The site on this bacterial DUF4242 domain-containing protein posed a mixed chemical problem. Its helices and loops set greasy methionine, isoleucine and proline side chains among glutamines, threonines and a lysine, so a nanobody had to cover nonpolar surface while accommodating polar neighbors. The structures and binding changes described here all came from a model's predictions, not from measurement.

Target sequence: MPTFMIVRDIPGASAMTEEQASQTVAMSEGTLTAMRGEGKDIAQERSFVVGDNIFCVYNASSAELIHEHSKRTGIPLTSVREVAGEIQHDTSGY

Starting nanobody: QVQLVETGGGLVQPGGSLRLSCAASGFDFEEGMFGWARQVPGKGLEWVSYIFINGVTLYQDSVKGRFTISRDNAKSTVYLQMNSLKPEDTAVYYCATFYFDDEDDKWKKSWGQGTQVTVSS

Computed backbone of the complex, before any changes:
């Protein structure tokens, strides 16, 4: 299943309280759960809040599902790009 | 095209209240995220508050407990209720939206023209 890198430009993103973040996360995952109940292949893998941006990694069968999730939640996105691969270092000796 | 029109600015004494309104048109209002930003004299543009489609609100720390953002989907209007106003709240206040453009199949950002709020004794 394809992996997508999503960028969201939301000024003040790093200033969210734990409660505000939790409410947004619950709404986002509730939407993903509903989409999966409709037979759509989409899941959040992980997300990072960096300054005024949120970087999200999603697994989905198409970029169209990423855009649908954004529309249904009202959480804007700036870009959606398919991940070509993952580069991993072996740091087991650290 | 997308239009945002702010009203409700003006001159008020410290401790006073104002309610800003932002009338939106040209897109599906119910599918948009809305916010307020302000241009403080001598400083850059800074965000004030956001409201998501799910009703979650965000506030800059300096306005928490004093300002309240809300939306009325039936009137396609966003509000900012500003209470306990301080001289440092003096700014041009802009309404902003992130909306999805079905023709371009992407999110776009749009701003209003701004409304002046002046808090002075």
């Amino acid at each position: 299943m394809p992996t997508f890198m999503i960028v969201r430009d939301i000024p003040g993103a790093s200033a969210m309280t734990e409660e505000q973040a939790s409410q947004t996360v619950a709404m986002s995952e509730g939407t993903l759960t509903a989409m999966r109940g409709e037979g759509k292949d989409i899941a959040q893998e992980r997300s990072f809040v960096v300054g005024d941006n949120i970087f999200c990694v999603y697994n989905a069968s198409s970029a169209e599902l990423i855009h649908e999730h954004s529309k249904r939640t009202g959480i804007p996105l700036t870009s959606v790009r398919e991940v070509a691969g993952e580069i991993q270092h072996d740091t087991s000796g650290y | 095209q997308v239009q945002l029109v702010e009203t409700g600015g003006g001159l008020v004494q410290p401790g006073g209240s104002l309610r800003l309104s932002c009338a939106a048109s040209g897109f599906d209002f119910e599918e948009g995220m809305f916010g307020w930003a302000r241009q403080v004299p001598g400083k850059g543009l800074e965000w004030v508050s956001y409201i998501f489609i799910n009703g979650v609100t965000l506030y800059q720390d300096s306005v928490k407990g004093r300002f309240t953002i809300s939306r009325d989907n039936a009137k396609s209007t966003v509000y900012l209720q500003m209470n306990s106003l301080k001289p440092e709240d003096t700014a041009v206040y802009y309404c902003a939206t992130f909306y999805f453009d079905d023709e371009d199949d992407k999110w776009k950002k749009s701003w209003g023209q701004g409304t002046q709020v002046t808090v002075s004794s």

Numbering runs sequentially along each chain, not by an antibody scheme. Every replacement was in the nanobody, and each variant was built on the parent, the best design up to that point.

The first variant carried E31K in CDR1, where Glu31 had grazed the target's Lys71 and Gly74. As I saw it, the predicted binding was essentially unchanged, and the starting design stayed the parent. Lys31 brushed only Gly74, probably too peripheral a contact for the charge reversal to matter.

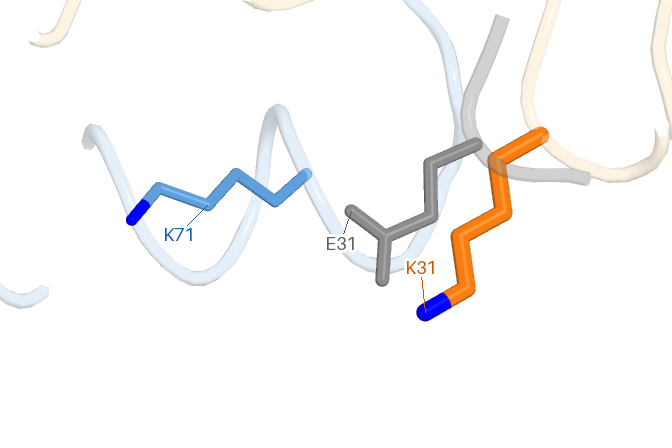
E31K near the target's Lys71, with the old side chain in gray, the new one in orange and the target in blue. Here and below, any dashes link polar atoms that lie close in one sampled model; the text follows the consensus of the predictions, so the two can differ.

I53A and T57A came together in CDR2. Ile53 had rested on the target's Gly74, and the backbone of Thr57 had hydrogen-bonded to the target's Gln20. Under this pair, predicted affinity went up, and the variant became the parent. Ala53 just reached the target's Thr73, while Ala57 kept the bond, which needed no particular side chain. Less bulk may have let the loop settle, though neither replacement could be credited alone.

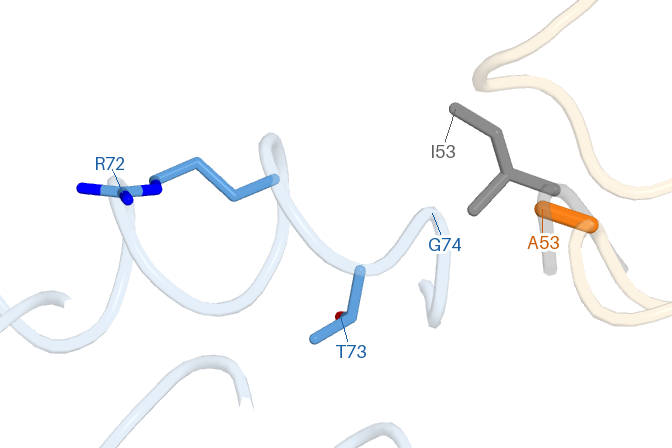
I53A beside the target's Arg72, Thr73 and Gly74.

Next came L58F in CDR2 and W107Y in CDR3. Leu58 had lain against the target's Met16 and Gln20, and Trp107 had hydrogen-bonded to its Ser70 while covering Gly74 through Leu77. The computed effect on binding was a large reduction. The model could not place this variant reliably. Tyrosine may have covered too little of the loop, or phenylalanine may have fitted poorly in leucine's space.

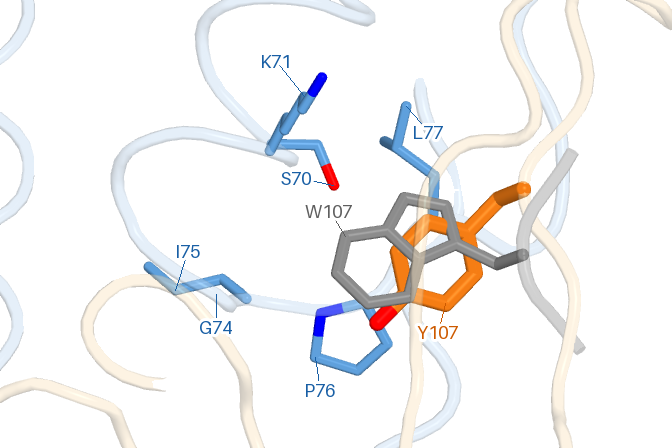
W107Y with the target's Ser70, Lys71 and Gly74 through Leu77.

F52Y, V56Y and D102A altered CDR2 and CDR3. Phe52 had touched the target's Ile10, Val56 its Gln20 and Gln23, and Asp102 had formed a salt bridge with its Lys71. I marked this down as a weaker binder by prediction. Its placement was uncertain, leaving an added hydroxyl near Ile10, crowding at the glutamines and the removed charge as possible causes.

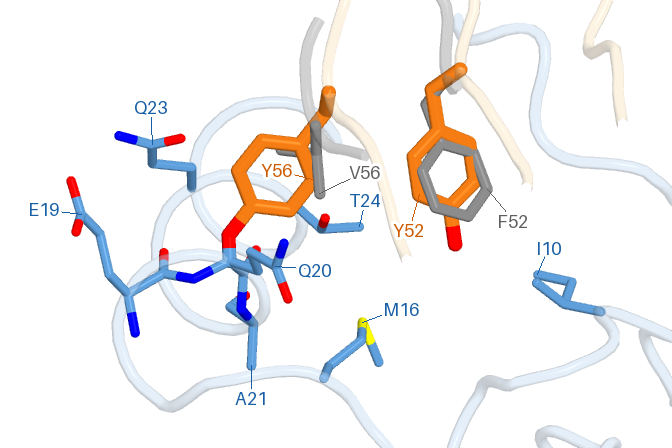
V56Y and F52Y near the target's Ile10, Met16, Gln20 and Gln23.

M33A in CDR1 was paired with F100Y in CDR3. Met33 had leaned on the target's Pro76, and Phe100 on its Lys71. My read of the prediction was no real difference. Both new residues kept those contacts, while the nanobody's Phe52 reached the target's Ile75 and Leu58 reached its Gly12. A methyl group apparently sufficed beside the proline.

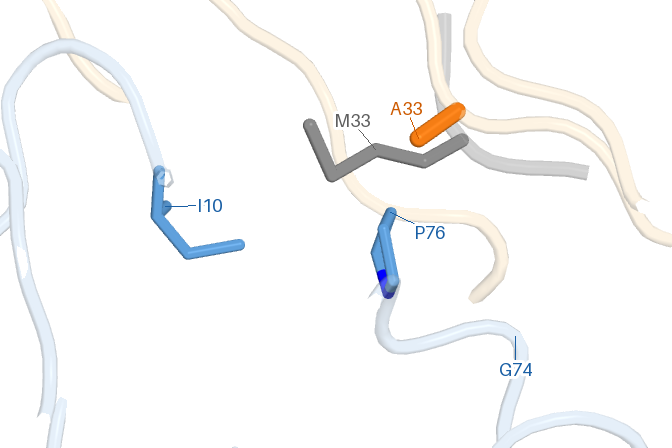
M33A with the target's Ile10, Gly74 and Pro76.

Another variant combined A53L, N54A and D102W. Ala53 had skimmed the target's Thr73, Asn54 in CDR2 had met its Met27, and Asp102 had paired with its Lys71. In predicted binding, this was a step back from the parent. No dependable complex emerged, so lost contact at Met27 could not be separated from the bulk added elsewhere.

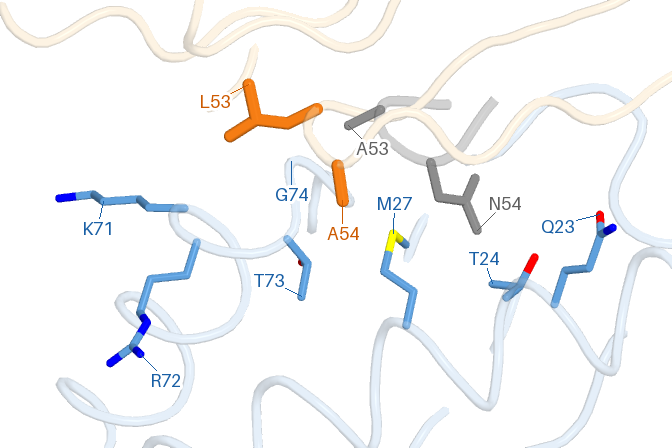
N54A and A53L near the target's Thr24, Met27, Thr73 and Gly74.

A53E, N54D and F98L followed, changing the residues by the target's Thr73 and Met27, along with CDR3's Phe98, which had sat on the target's Pro76. I saw a large predicted loss. The binding geometry was unresolved. Burying new carboxylates near a methionine could be costly, although the leucine may also have contributed.

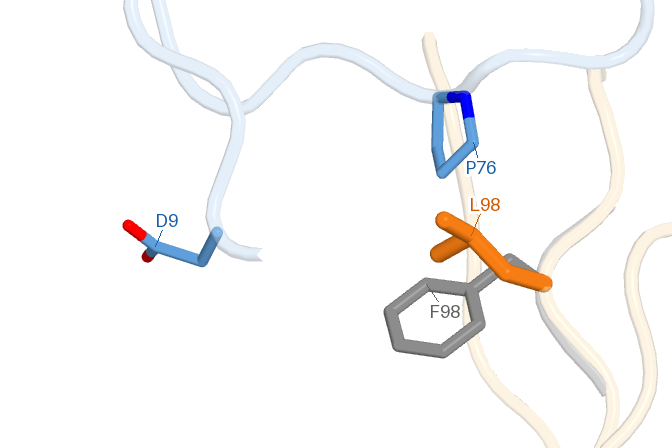
F98L near the target's Asp9 and Pro76, with the variant laid onto the parent's pose.

Y50W, V56A and F100L replaced CDR2's Tyr50, which had rested on the target's Pro11, plus Val56 at the target's glutamines and Phe100 at its Lys71. Under these replacements, modelled affinity held steady. Trp50 stayed on Pro11 and hydrogen-bonded to its backbone, and Leu100 still met Lys71. Ala56 only grazed the target's Gln23 and Thr24, and Phe52 left the target's Ile10, so gains and losses may have cancelled.

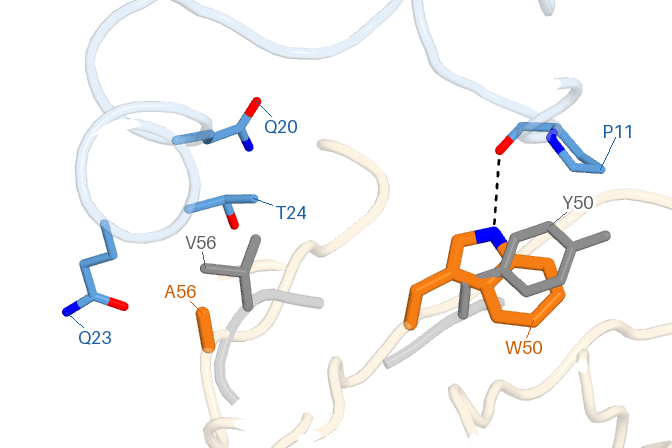
Y50W and V56A with the target's Pro11, Gln20, Gln23 and Thr24.

D105L changed a CDR3 aspartate that had made no lasting target contact. Its predicted effect was neutral. Leu105 scarcely reached the target's His67, presumably burying too little surface to help.

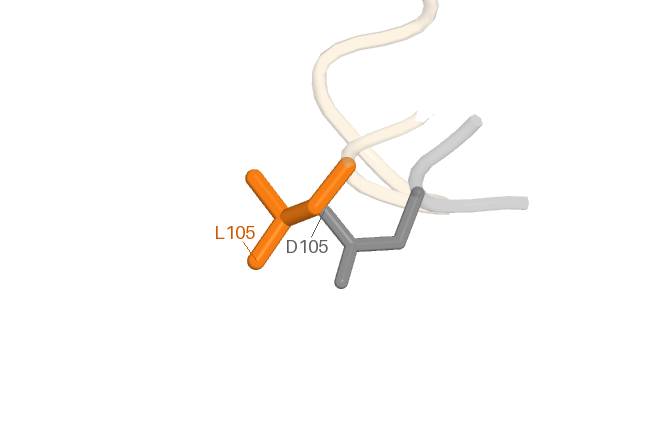
D105L, with no target residue near enough to be drawn.

Y50F and V56K revisited Tyr50, on the target's Pro11, and Val56, against its Gln20 and Gln23. I noted a much poorer predicted binder. The model found no convincing arrangement. A long, charged lysine may have suited valine's compact space badly, but the missing tyrosine hydroxyl could also have mattered.

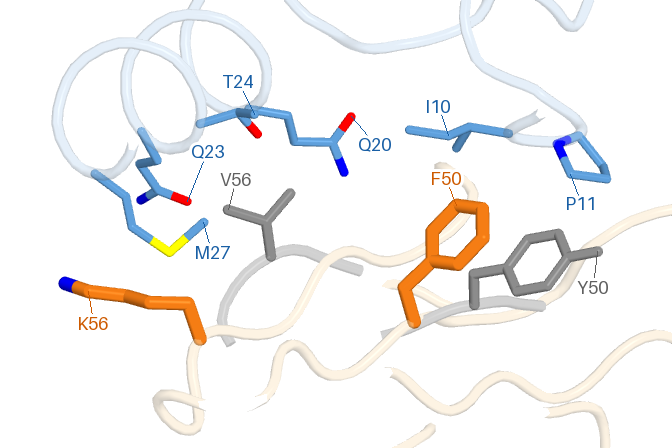
Y50F and V56K near the target's Ile10, Pro11, Gln20 and Gln23.

V56K was then joined by A53S and F100I, at positions that had contacted the target's glutamines, Thr73 and Lys71, respectively. I read the result as a loss in predicted affinity. Again the complex was poorly defined. Lys56 was common to this variant and the previous one, which made it a suspect without isolating it.

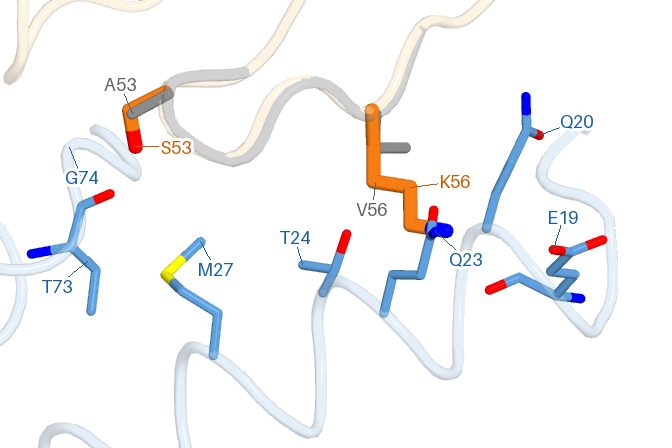
V56K and A53S near the target's Gln20, Gln23, Thr73 and Gly74, with the variant laid onto the parent's pose.

F100N removed the aromatic ring that had lain along the target's Lys71. In modelled binding, it neither gained nor lost against the parent. Asn100 maintained the contact, as tyrosine and leucine had, suggesting that this lysine did not require a hydrophobic partner.

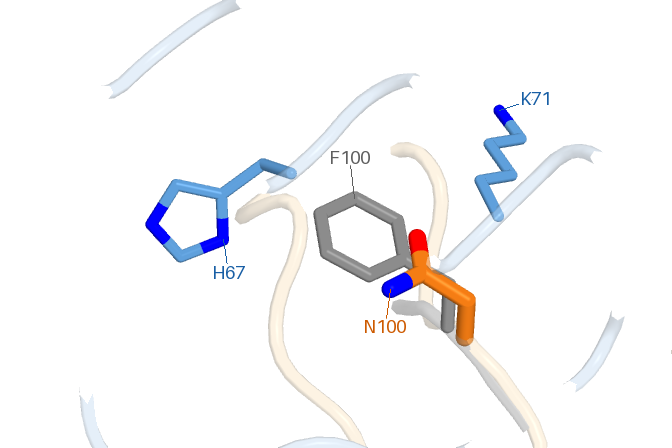
F100N beside the target's His67 and Lys71.

N54S, V56Y and D102W changed the residues facing the target's Met27, its glutamines and its Lys71, respectively. The predicted loss I saw was large. No trustworthy placement resulted. Every variant enlarging Val56 had now fared worse, consistent with limited room, but so had every variant shortening Asn54 or replacing Asp102.

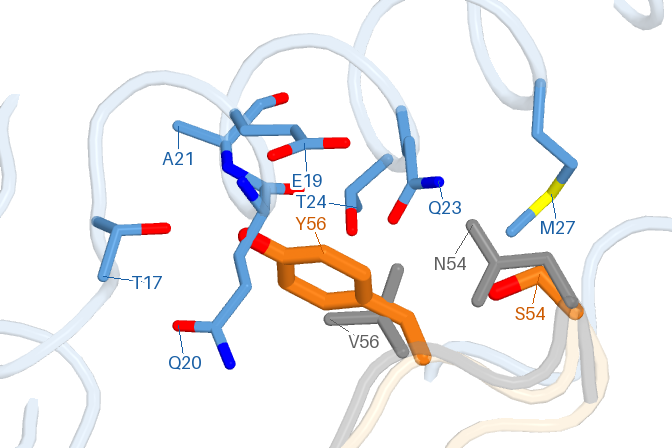
V56Y and N54S near the target's Gln20, Gln23, Thr24 and Met27, with the variant laid onto the parent's pose.

N54Q and L58M replaced Asn54, at the target's Met27, and Leu58, at its Met16 and Gln20. Under this pair, expected affinity stayed level. Both retained their contacts, and Gln54 added a hydrogen bond to the backbone of the target's Arg72. Elsewhere, Phe52 gained the target's Ile75 as Trp107 lost it, and Val56 slipped off Gln20. Flexible methionine seemed an adequate substitute for leucine.

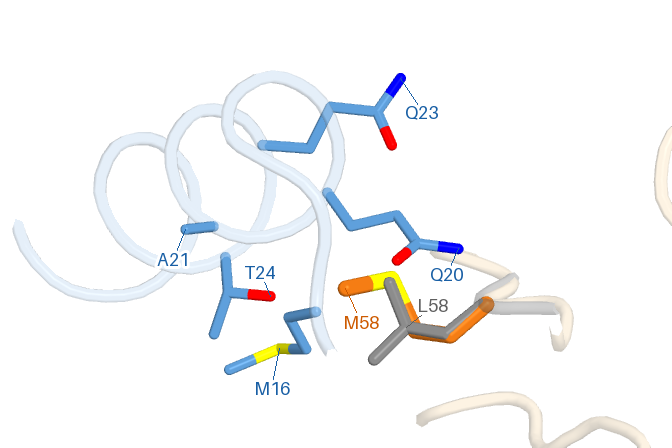
L58M near the target's Met16 and Gln20, with the parent laid onto the new pose.

N54F alone replaced the amide that had met the target's Met27. The effect on predicted binding was a large improvement, and this variant became the parent. Phe54 contacted the target's Thr24, Met27 and Ile75, while Leu58 also reached its Gly12. The ring probably filled a largely nonpolar patch between helix and loop that the smaller or polar residues had covered poorly.

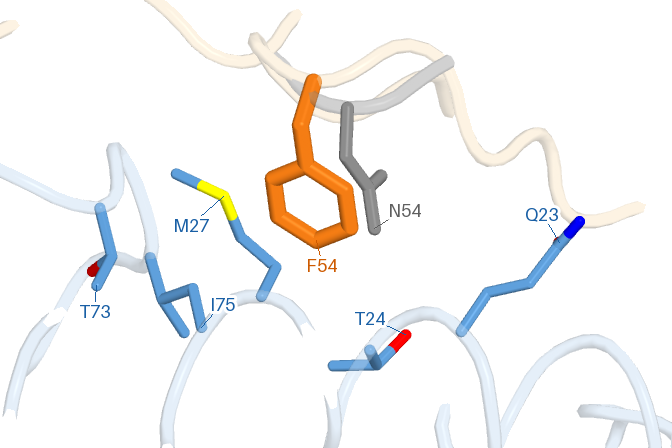
N54F among the target's Gln23, Thr24, Met27, Thr73 and Ile75.

E31K, M33A and the CDR3 replacement K109R came next. Glu31 had brushed the target's Lys71 and Gly74, Met33 had touched its Ile10 and Pro76, and Lys109 had lacked a consistent partner. I marked this a better predicted binder, and it became the parent. Lys31 remained peripheral, Ala33 kept only Pro76, and Arg109 grazed the target's Asp9. The nanobody's Tyr50, Phe52 and Ala53 gained contact with Ile10, Ile75 and Gly74, respectively, although Asp102 lost its salt bridge. Closer seating of CDR2 might explain the gain, but E31K and M33A had each appeared in neutral variants, and K109R was never tested alone.

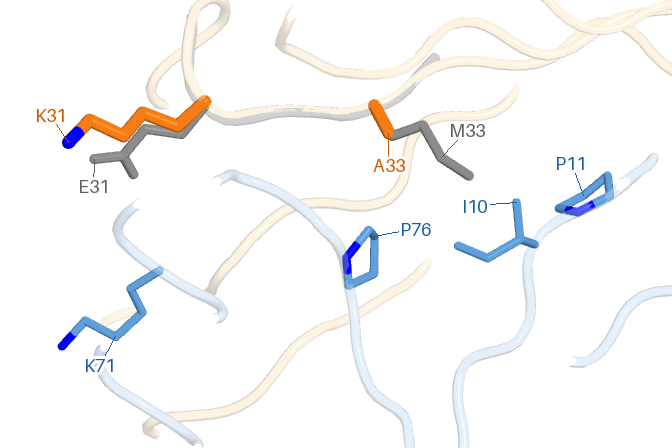
M33A and E31K with the target's Ile10, Pro11, Lys71 and Pro76.

F52L, F100Y and K106A altered Phe52, on the target's Ile10 and Ile75, Phe100, on its Lys71, and CDR3's Lys106, which had no regular contact. My read was no real change in predicted affinity. Leu52 made only glancing contacts, Tyr100 stayed on Lys71, and Ala106 remained unengaged. Leu58 lost the target's Gln20 and Phe98 its Pro11. The restored Asp102 salt bridge and a hydrogen bond from Lys31 to the target's Arg72 backbone may have compensated.

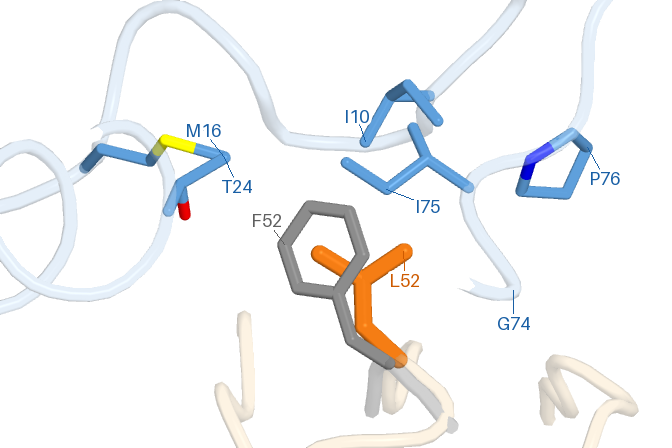
F52L near the target's Ile10, Met16, Ile75 and Pro76.

F52L was also paired with F98A, removing the rings that had touched the target's Ile10 and Ile75, and its Pro11 and Pro76. In computed binding, the variant was level with the parent. Leu52 kept Ile10 and Ala98 kept Pro76, while Leu58 again left Gln20. The same polar contacts appeared as in the previous variant, joined by a hydrogen bond from Phe54's backbone to the target's Gln23, perhaps offsetting the reduced packing.

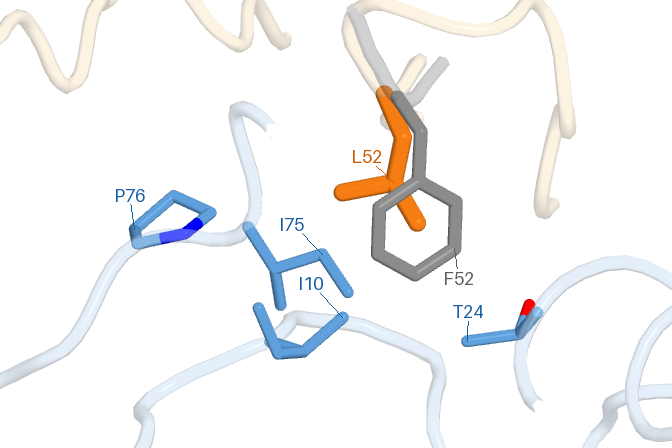
F52L with the target's Ile10, Thr24, Ile75 and Pro76.

L58G removed the side chain that had spanned the target's Gly12, Met16 and Gln20. As I saw it, the predicted loss was large. Gly58 held no stable contact, and Ala53 left the target's Gly74, although Phe52 reached its Thr24. Glycine likely left a hydrophobic gap that leucine or methionine could fill, and may have loosened the backbone.

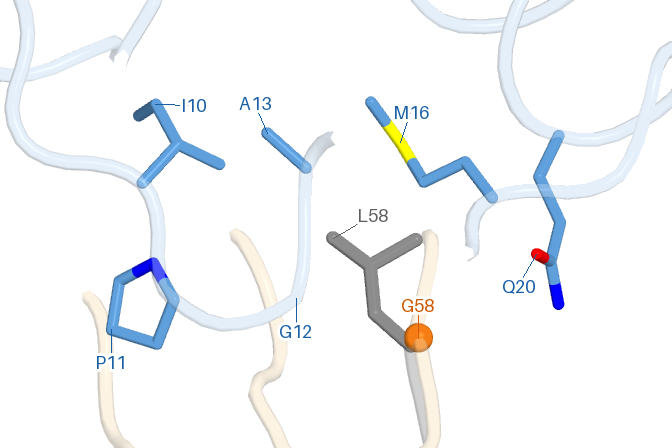
L58G near the target's Gly12, Met16 and Gln20.

The best design overall carried E31K, M33A, I53A, N54F, T57A and K109R. It was predicted to bind far better than the start, with a confidently modelled interface.

Final nanobody: QVQLVETGGGLVQPGGSLRLSCAASGFDFEKGAFGWARQVPGKGLEWVSYIFAFGVALYQDSVKGRFTISRDNAKSTVYLQMNSLKPEDTAVYYCATFYFDDEDDKWKRSWGQGTQVTVSS

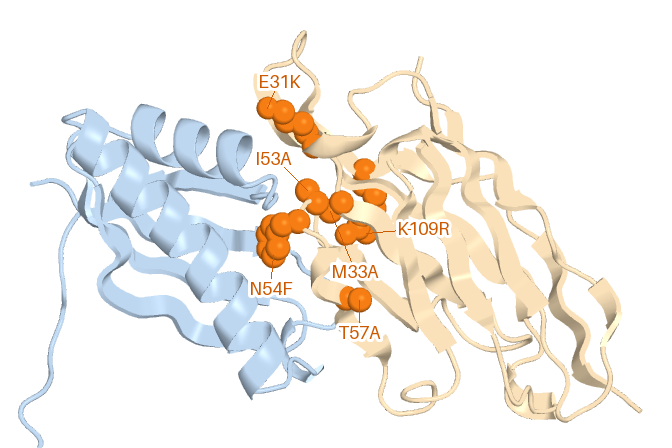
The whole final complex, with the target in pale blue, the nanobody in pale orange and the side chains that differ from the start as orange spheres.

The predictions favored nonpolar coverage by CDR2. The clearest evidence was for phenylalanine at nanobody position 54, against the target's Thr24, Met27 and Ile75, and an aliphatic side chain at 58, against its Met16. Trp107 covered the target's Gly74 to Leu77 loop and hydrogen-bonded to its Ser70, though it was never varied alone. Tyrosine or tryptophan at 50 suited the target's Pro11, and phenylalanine or leucine at 52 suited its Ile10. From the framework, Trp47 touched the target's Pro11 and Lys64 bonded to its Ala15 backbone, both untested.

Small residues served at nanobody positions 33, 53, 56 and 57, the last bonding to the target's Gln20 through its backbone. Position 100 was permissive, and Asp102's salt bridge was absent from the best design. The predictions argued most directly against emptying position 58. With less certainty, because the replacements came in groups, they also disfavored large or charged residues at 53 and 56, short or acidic ones at 54, and replacing Asp102 or Trp107.